Nanobody substitutions against a DUF7832 protein

The target is the DUF7832 domain-containing protein from Planctomycetes bacterium SV_7m_r.

Target sequence: MSDVQVYDKAKWHFEGRFPKGLPKSCAFTHGGFLVAWLLRRQFISERCIRDHSDAFDAFNDGKKSAGELYQSLDGVLESEMLTDHARRFASDYIEESYLEDYEMLFEDMFPKVYDVPDNAEHLEMACEMLDTIYSEWLEEDGG

Starting nanobody (VHH), numbered sequentially along the chain: DVQLVESGGGLVQPGGSLRLSCAASESISSGTLMAWYRQGPGEQRELVAVIASSEVSLYADSVKGRFTISRDNAKNMVYLLMSNLRPEDTAVYYCNRLFYDPWGQGTQVTVSS

In silico complex, binder last:
Amino acid sequence: MSDVQVYDKAKWHFEGRFPKGLPKSCAFTHGGFLVAWLLRRQFISERCIRDHSDAFDAFNDGKKSAGELYQSLDGVLESEMLTDHARRFASDYIEESYLEDYEMLFEDMFPKVYDVPDNAEHLEMACEMLDTIYSEWLEEDGG
Amino acid sequence: DVQLVESGGGLVQPGGSLRLSCAASESISSGTLMAWYRQGPGEQRELVAVIASSEVSLYADSVKGRFTISRDNAKNMVYLLMSNLRPEDTAVYYCNRLFYDPWGQGTQVTVSS
Repeated sequence: MSDVQVYDKAKWHFEGRFPKGLPKSCAFTHGGFLVAWLLRRQFISERCIRDHSDAFDAFNDGKKSAGELYQSLDGVLESEMLTDHARRFASDYIEESYLEDYEMLFEDMFPKVYDVPDNAEHLEMACEMLDTIYSEWLEEDGG
Repeated sequence: DVQLVESGGGLVQPGGSLRLSCAASESISSGTLMAWYRQGPGEQRELVAVIASSEVSLYADSVKGRFTISRDNAKNMVYLLMSNLRPEDTAVYYCNRLFYDPWGQGTQVTVSS
């Protein structure tokens, strides 16, 4: 039985209540930062890495931003893209809480969450937020 | 557990400057987002600035261009340099790890002529 779960689609954002005048690429930043963090933690499955190696290599080489990486993955983050361990974290945290925390991190600094720049500086902020949350999740679950 | 002690507050005239300090009891160098928050009289605590272990920083709109957050990981210190202070900056200022529930006593900043 397939238990594929979808944690994010950029389409949910740019086809939802998306600010007038913003490029659709702005709907990919939050998911891109999350994917980049998952990659850094080695939480992306070997199959996904292999199937999208050009995109991941371009991101690792600095030729694509995190948002552009997510565009190359068709703006979808789902359970088969993750290692078994990461699926537990995704079910416990990412599915229900990541977007809320992302918005809370940036909402006092940008008028809209989609205004967050897709660059290394803001990626690092998001990654350090995620590292903190993941560390606390490990303590509560015992890893 | 990291314990955080804020200091450096005081009474200052509008347009003045203050430097707040935050001493951590343990290392803050590894992967820890540090932040300054403030709470004015009868208000909810609000995020003022965040700084990553890499020293990349972000600011609330109300303080951009006037406040500078910094950190010294070797000394386990976080600082907030406040310039061009305004009466609306009057608050108790708190240093903390981002999203951490236990809070210190804070340090009072009062901007008044």

Every structure and every effect on binding reported here comes from computation, not from experiment.

Round 1. Judged against the starting design, S53T confers no appreciable change in predicted binding. Binder Ser53, in CDR2, hydrogen-bonds to target Glu128 through both backbone and side chain. Threonine keeps the hydroxyl and the same bonds, which probably explains the tie. The starting design remains the incumbent.

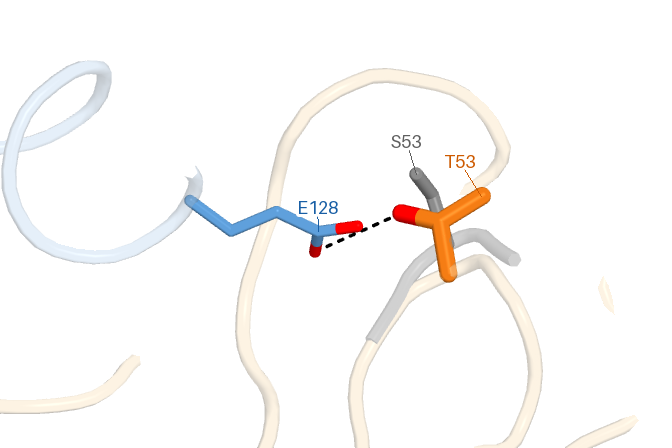
S53T beside target Glu128, with the old side chain gray, the new one orange and the target's residues blue. Dashes in these pictures mark polar contacts in a single prediction; only those that persist from model to model count as bonds in the text.

Round 2. After L98D and F99M in CDR3, the binder is predicted to hold the target far more loosely than the incumbent does. Binder Leu98 grazes target Leu105, while Phe99 rests against target Asp101, Met104 and Met129. The variant cannot be placed reliably. A carboxylate may suit this largely nonpolar patch poorly, but neither substitution is isolated. Both are dropped.

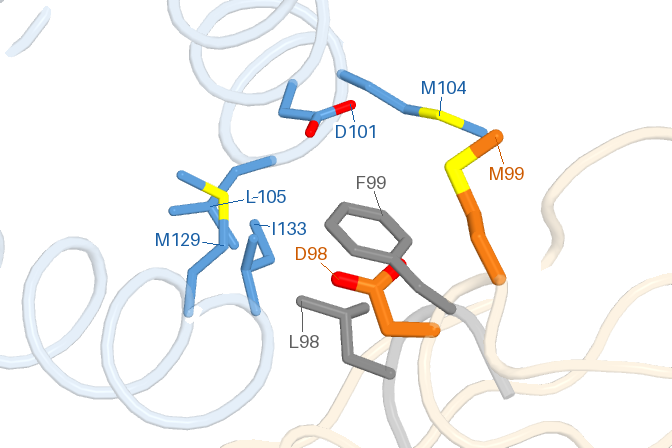
L98D and F99M with target Asp101, Met104, Leu105, Met129 and Ile133.

Round 3. S53N is evaluated and hurts predicted binding. The hydrogen bonds from binder Ser53 to target Glu128 give way to an uncertain binding arrangement. Asparagine's longer amide may fail to reproduce the geometry of a hydroxyl. Serine stays.

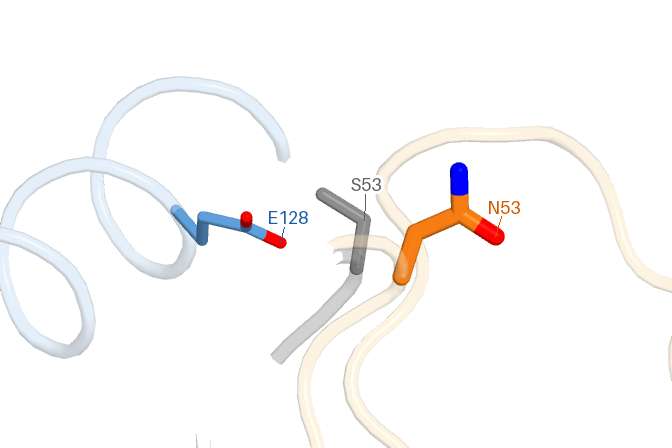
S53N beside target Glu128.

Round 4. Following A52L, the target is expected to be bound far worse than by the incumbent. Binder Ala52, in CDR2, lies against target Met125 and Glu128, and the leucine variant has no dependable placement. The space may be too tight for so large a side chain. Alanine stays.

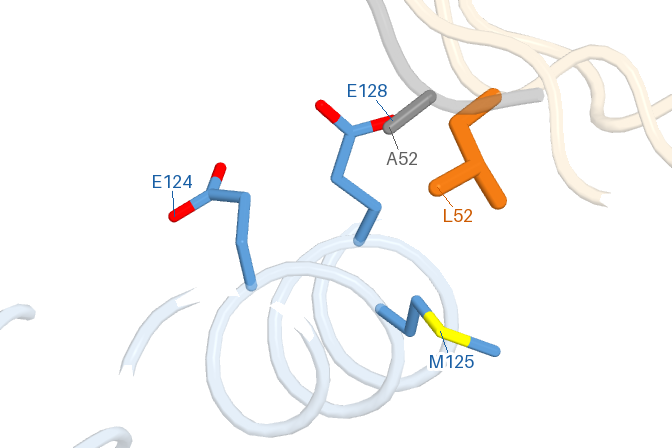
A52L with target Glu124, Met125 and Glu128.

Round 5. Compared with the incumbent, F99L confers diminished predicted binding. The ring of binder Phe99 covers target Asp101, Met104 and Met129, whereas leucine's contacts cannot be assigned with confidence. In this sequence context, the smaller residue may supply too little nonpolar surface. The substitution is not kept.

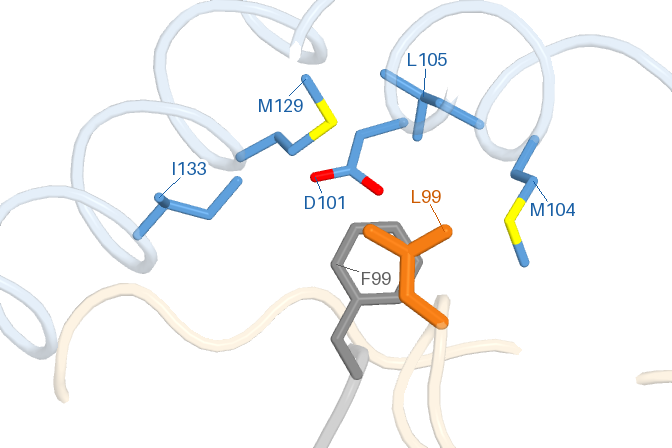
F99L with target Asp101, Met104, Leu105, Met129 and Ile133.

Round 6. After L58F, the binder's modelled hold is far looser than the incumbent's. Binder Leu58, in CDR2, nestles among target Phe106, Met109, His122 and Met125. Phenylalanine yields no trustworthy complex. Since both residues are hydrophobic, size or shape is the likelier problem. Leucine stays.

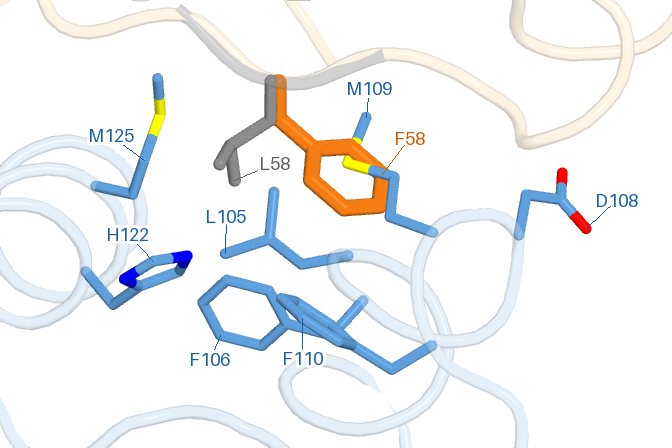
L58F overlaid on the earlier design's pose, with target residues including Phe106, Met109, His122 and Met125.

Round 7. L98F is evaluated and helps predicted binding. Where binder Leu98 only brushes target Leu105, Phe98 packs against both Leu105 and Met129. The larger ring plausibly fills hydrophobic space that leucine leaves open. Elsewhere, binder Leu33 gains contact with target Met125 and binder Val50 with target Leu105, while binder Ala52 loses target Glu128. This variant becomes the incumbent.

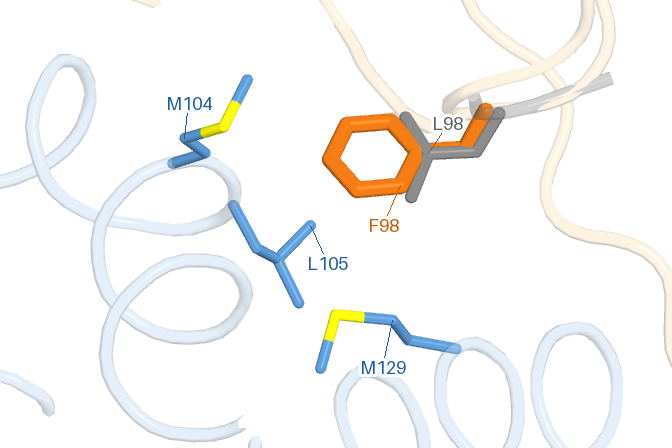
L98F with target Met104, Leu105 and Met129.

Round 8. Following S53N and R97Y, the target is predicted to be bound far worse than by the incumbent. Binder Ser53 hydrogen-bonds to target Glu128, and binder Arg97, in CDR3, forms a salt bridge with target Glu136. The variant's position is unresolved. Tyrosine cannot supply arginine's charge, but S53N is already unfavorable alone in round 3, so the share due to R97Y is unknown. Both are dropped.

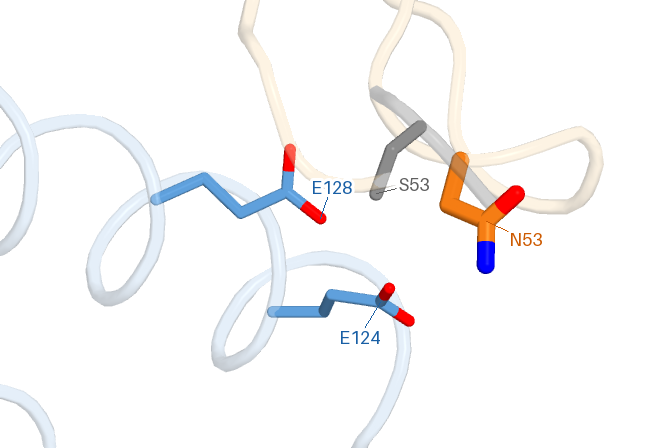
S53N overlaid on the earlier design's pose, with target Glu124 and Glu128.

Round 9. Judged against the incumbent, I51L confers greatly diminished predicted binding. Binder Ile51, in CDR2, makes only glancing contact with target Met125, and the variant gives no reliable complex. So marginal a contact does not explain the loss, though isoleucine might help shape the loop. It stays.

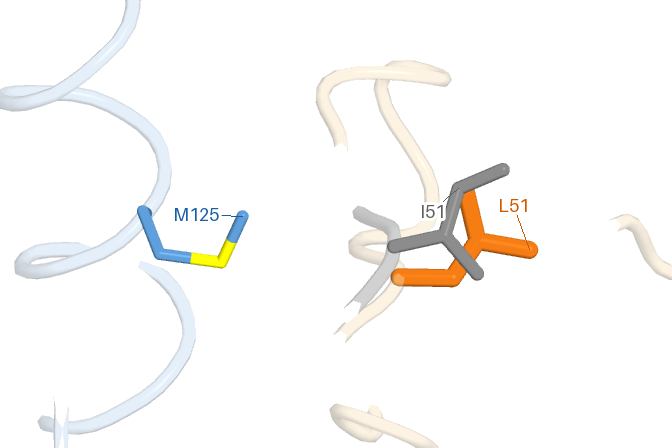
I51L near target Met125.

Round 10. After S57N in CDR2, the binder is expected to hold on more loosely than the incumbent does. Either side chain merely skims target Met125. Backbone hydrogen bonds appear from binder Gly31 to target Thr132 and from binder Leu47 to target Asp108. Meanwhile, binder Ala52 loses target Met125, and binder Asp61 loses its backbone bond with target Asp108. The exchange appears unfavorable overall, and serine stays.

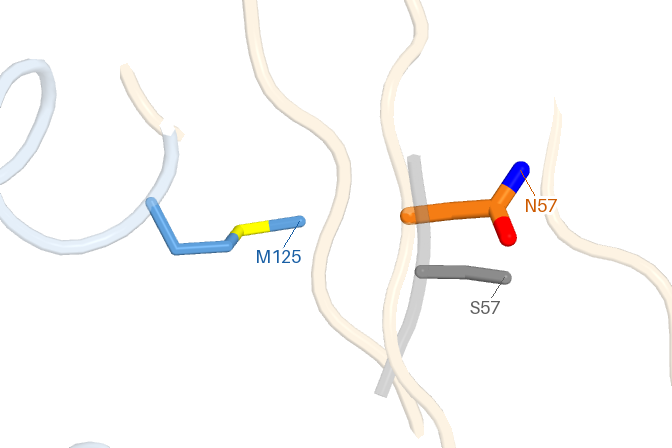
S57N near target Met125.

Round 11. Y59W and F98N are evaluated together and badly hurt predicted binding. Binder Tyr59, in CDR2, lightly touches target Asp108 and Met109, while binder Phe98 sits on target Leu105 and Met129. The new contacts are uncertain. Trading the ring for a polar amide plausibly undoes the gain of round 7, but the bulkier tryptophan could also contribute. Neither is kept.

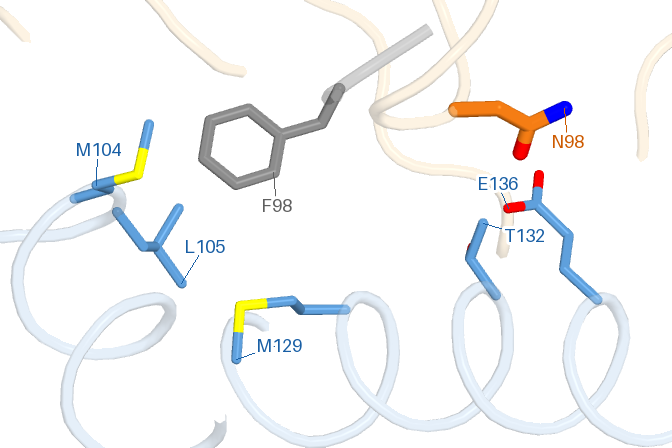
F98N overlaid on the earlier design's pose, with target Met104, Leu105, Met129, Thr132 and Glu136.

Round 12. Following G31D, modelled binding is far worse than the incumbent's. Binder Gly31, in CDR1, just reaches target Glu128 and Thr132, and the variant cannot be confidently positioned. Aspartate may be repelled by that glutamate, or the loop may have no room for a side chain. Glycine stays.

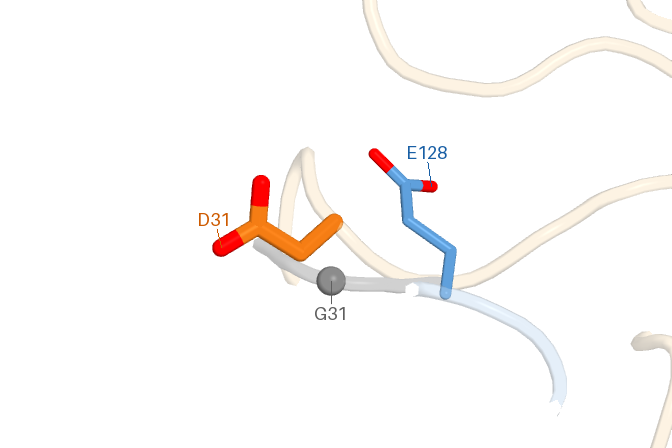
G31D overlaid on the earlier design's pose, with target Glu128.

Round 13. Compared with the incumbent, A52T confers greatly improved predicted binding. Binder Ala52 contacts only target Met125, whereas Thr52 fits against Glu124, Met125 and Glu128 and hydrogen-bonds to Glu124. Threonine seems to add a useful hydroxyl and modest bulk without the crowding suspected for leucine. Binder Leu58 also exchanges target His122 for Phe110, binder Arg97 gains target Thr132, and binder Phe98 gains target Met104. The new incumbent carries A52T and L98F.

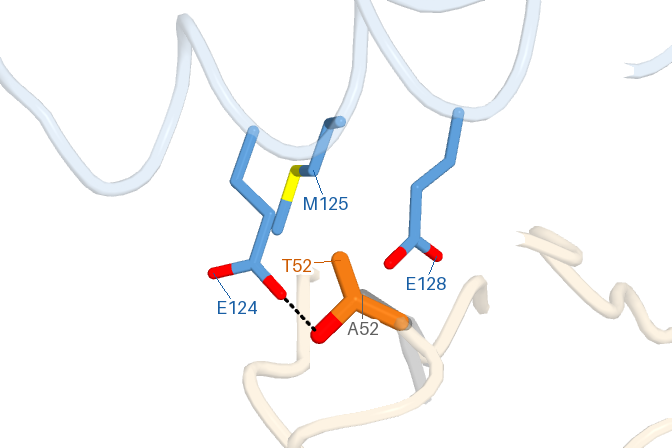
A52T with target Glu124, Met125 and Glu128.

Round 14. After S53T, the binder's predicted hold is looser than the incumbent's. The hydrogen bonds to target Glu128 persist, but binder Leu33 loses its packing with target Leu105 and Met125. That loss may outweigh the relief of a like-charge approach between binder Asp1 and target Glu136. A substitution that is neutral in round 1 thus carries a cost in this background. Serine stays.

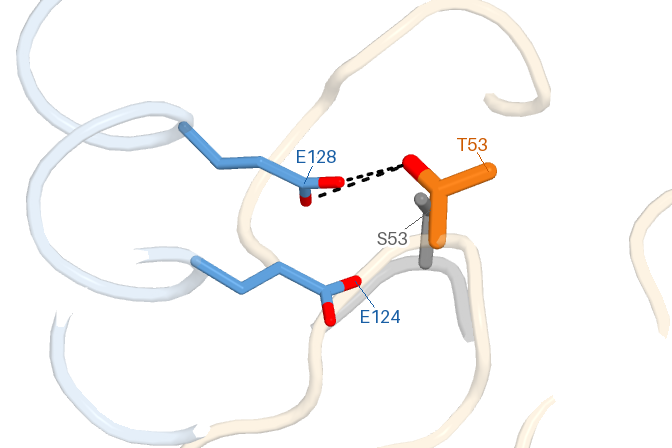
S53T with target Glu124 and Glu128.

Round 15. V56I and F99L are evaluated together and help predicted binding. In CDR2, binder Val56 contacts target Glu121 and Met125, while Ile56 retains only Glu121. Binder Phe99 by now packs only against target Met104, and Leu99 reaches Asp101 and Met129 as well. Binder Asp1 no longer lies near the like charge of target Glu136, and binder Arg97 loses target Thr132. Leucine may fit better beside binder Phe98 than it does in round 5, but neither substitution can be credited alone. Both join the incumbent.

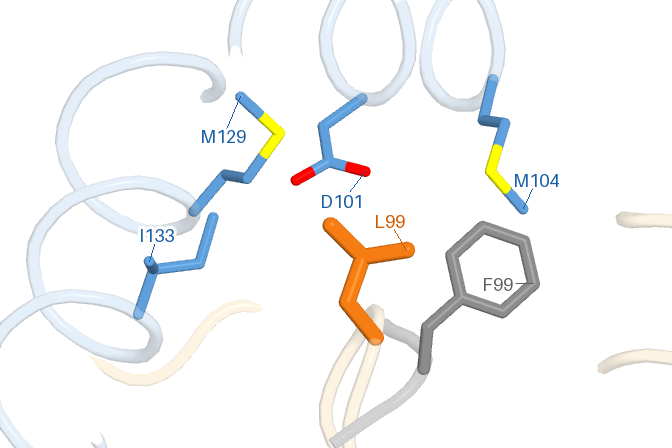
F99L with target Asp101, Met104, Met129 and Ile133.

Round 16. Following S57A, the target is expected to be bound about as well as by the incumbent. Like serine, binder Ala57 scarcely meets target Met125, suggesting that the hydroxyl contributes little. A like-charge approach between binder framework Glu46 and target Asp108 disappears without evident benefit. The incumbent is unchanged.

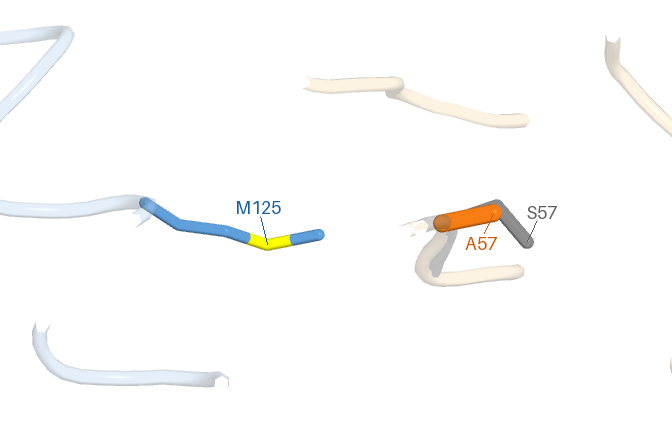
S57A near target Met125.

Round 17. Judged against the incumbent, T52A confers diminished predicted binding. Binder Ala52 keeps contact with target Met125 but gives up the hydrogen bond to Glu124 and the packing with Glu124 and Glu128. Binder Leu58 also loses target Phe110. The reversal supports the reading of round 13, and threonine stays.

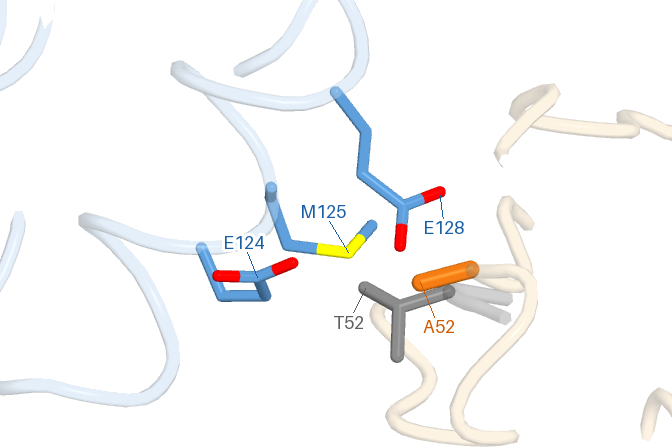
T52A with target Glu124, Met125 and Glu128.

The best design overall comes from round 15. It carries A52T, V56I, L98F and F99L, has a confidently modelled interface, and is predicted to bind far better than the starting design.

Final sequence: DVQLVESGGGLVQPGGSLRLSCAASESISSGTLMAWYRQGPGEQRELVAVITSSEISLYADSVKGRFTISRDNAKNMVYLLMSNLRPEDTAVYYCNRFLYDPWGQGTQVTVSS

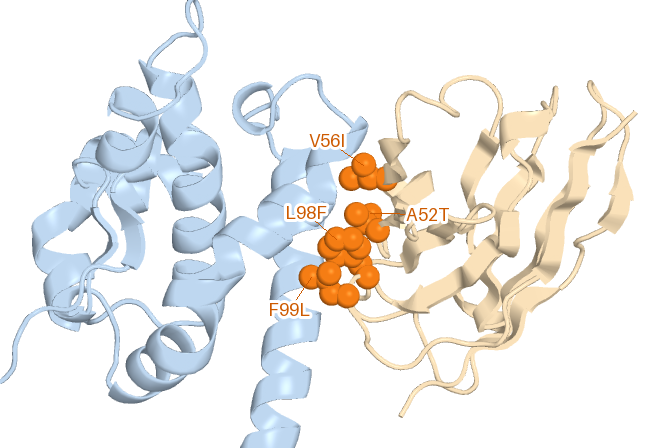
The whole final complex, with the target pale blue, the binder pale orange and the side chains that differ from the start as orange spheres.

The predictions favor a binder that covers the hydrophobic patch on the target's helices and offers polar partners to the neighboring glutamates. On the nonpolar side, they favor binder Phe98 against target Met104, Leu105 and Met129, and binder Leu58 against target Phe106, Met109, Phe110 and Met125. Binder Leu33, Leu47 and Val50 add further packing. Binder Leu99 is favored only in the later background, where it arrives together with Ile56.

On the polar side, the predictions favor small hydroxyl residues in CDR2: binder Thr52 for target Glu124, the clearest single gain, and binder Ser53 for target Glu128. Binder Ser54 also hydrogen-bonds to target Glu124, and binder Arg97 pairs with target Glu136, although neither is tested alone.

In the binder, the predictions argue against leucine at 51 or 52, phenylalanine at 58, aspartate at 31, asparagine at 53 or 57, and threonine at 53 once Thr52 and Phe98 are present. Polar or acidic residues at 98 also look unfavorable, though that evidence comes only from paired substitutions. Even conservative changes at lightly contacting positions can be costly, and a substitution is worth reassessing once its neighbors change.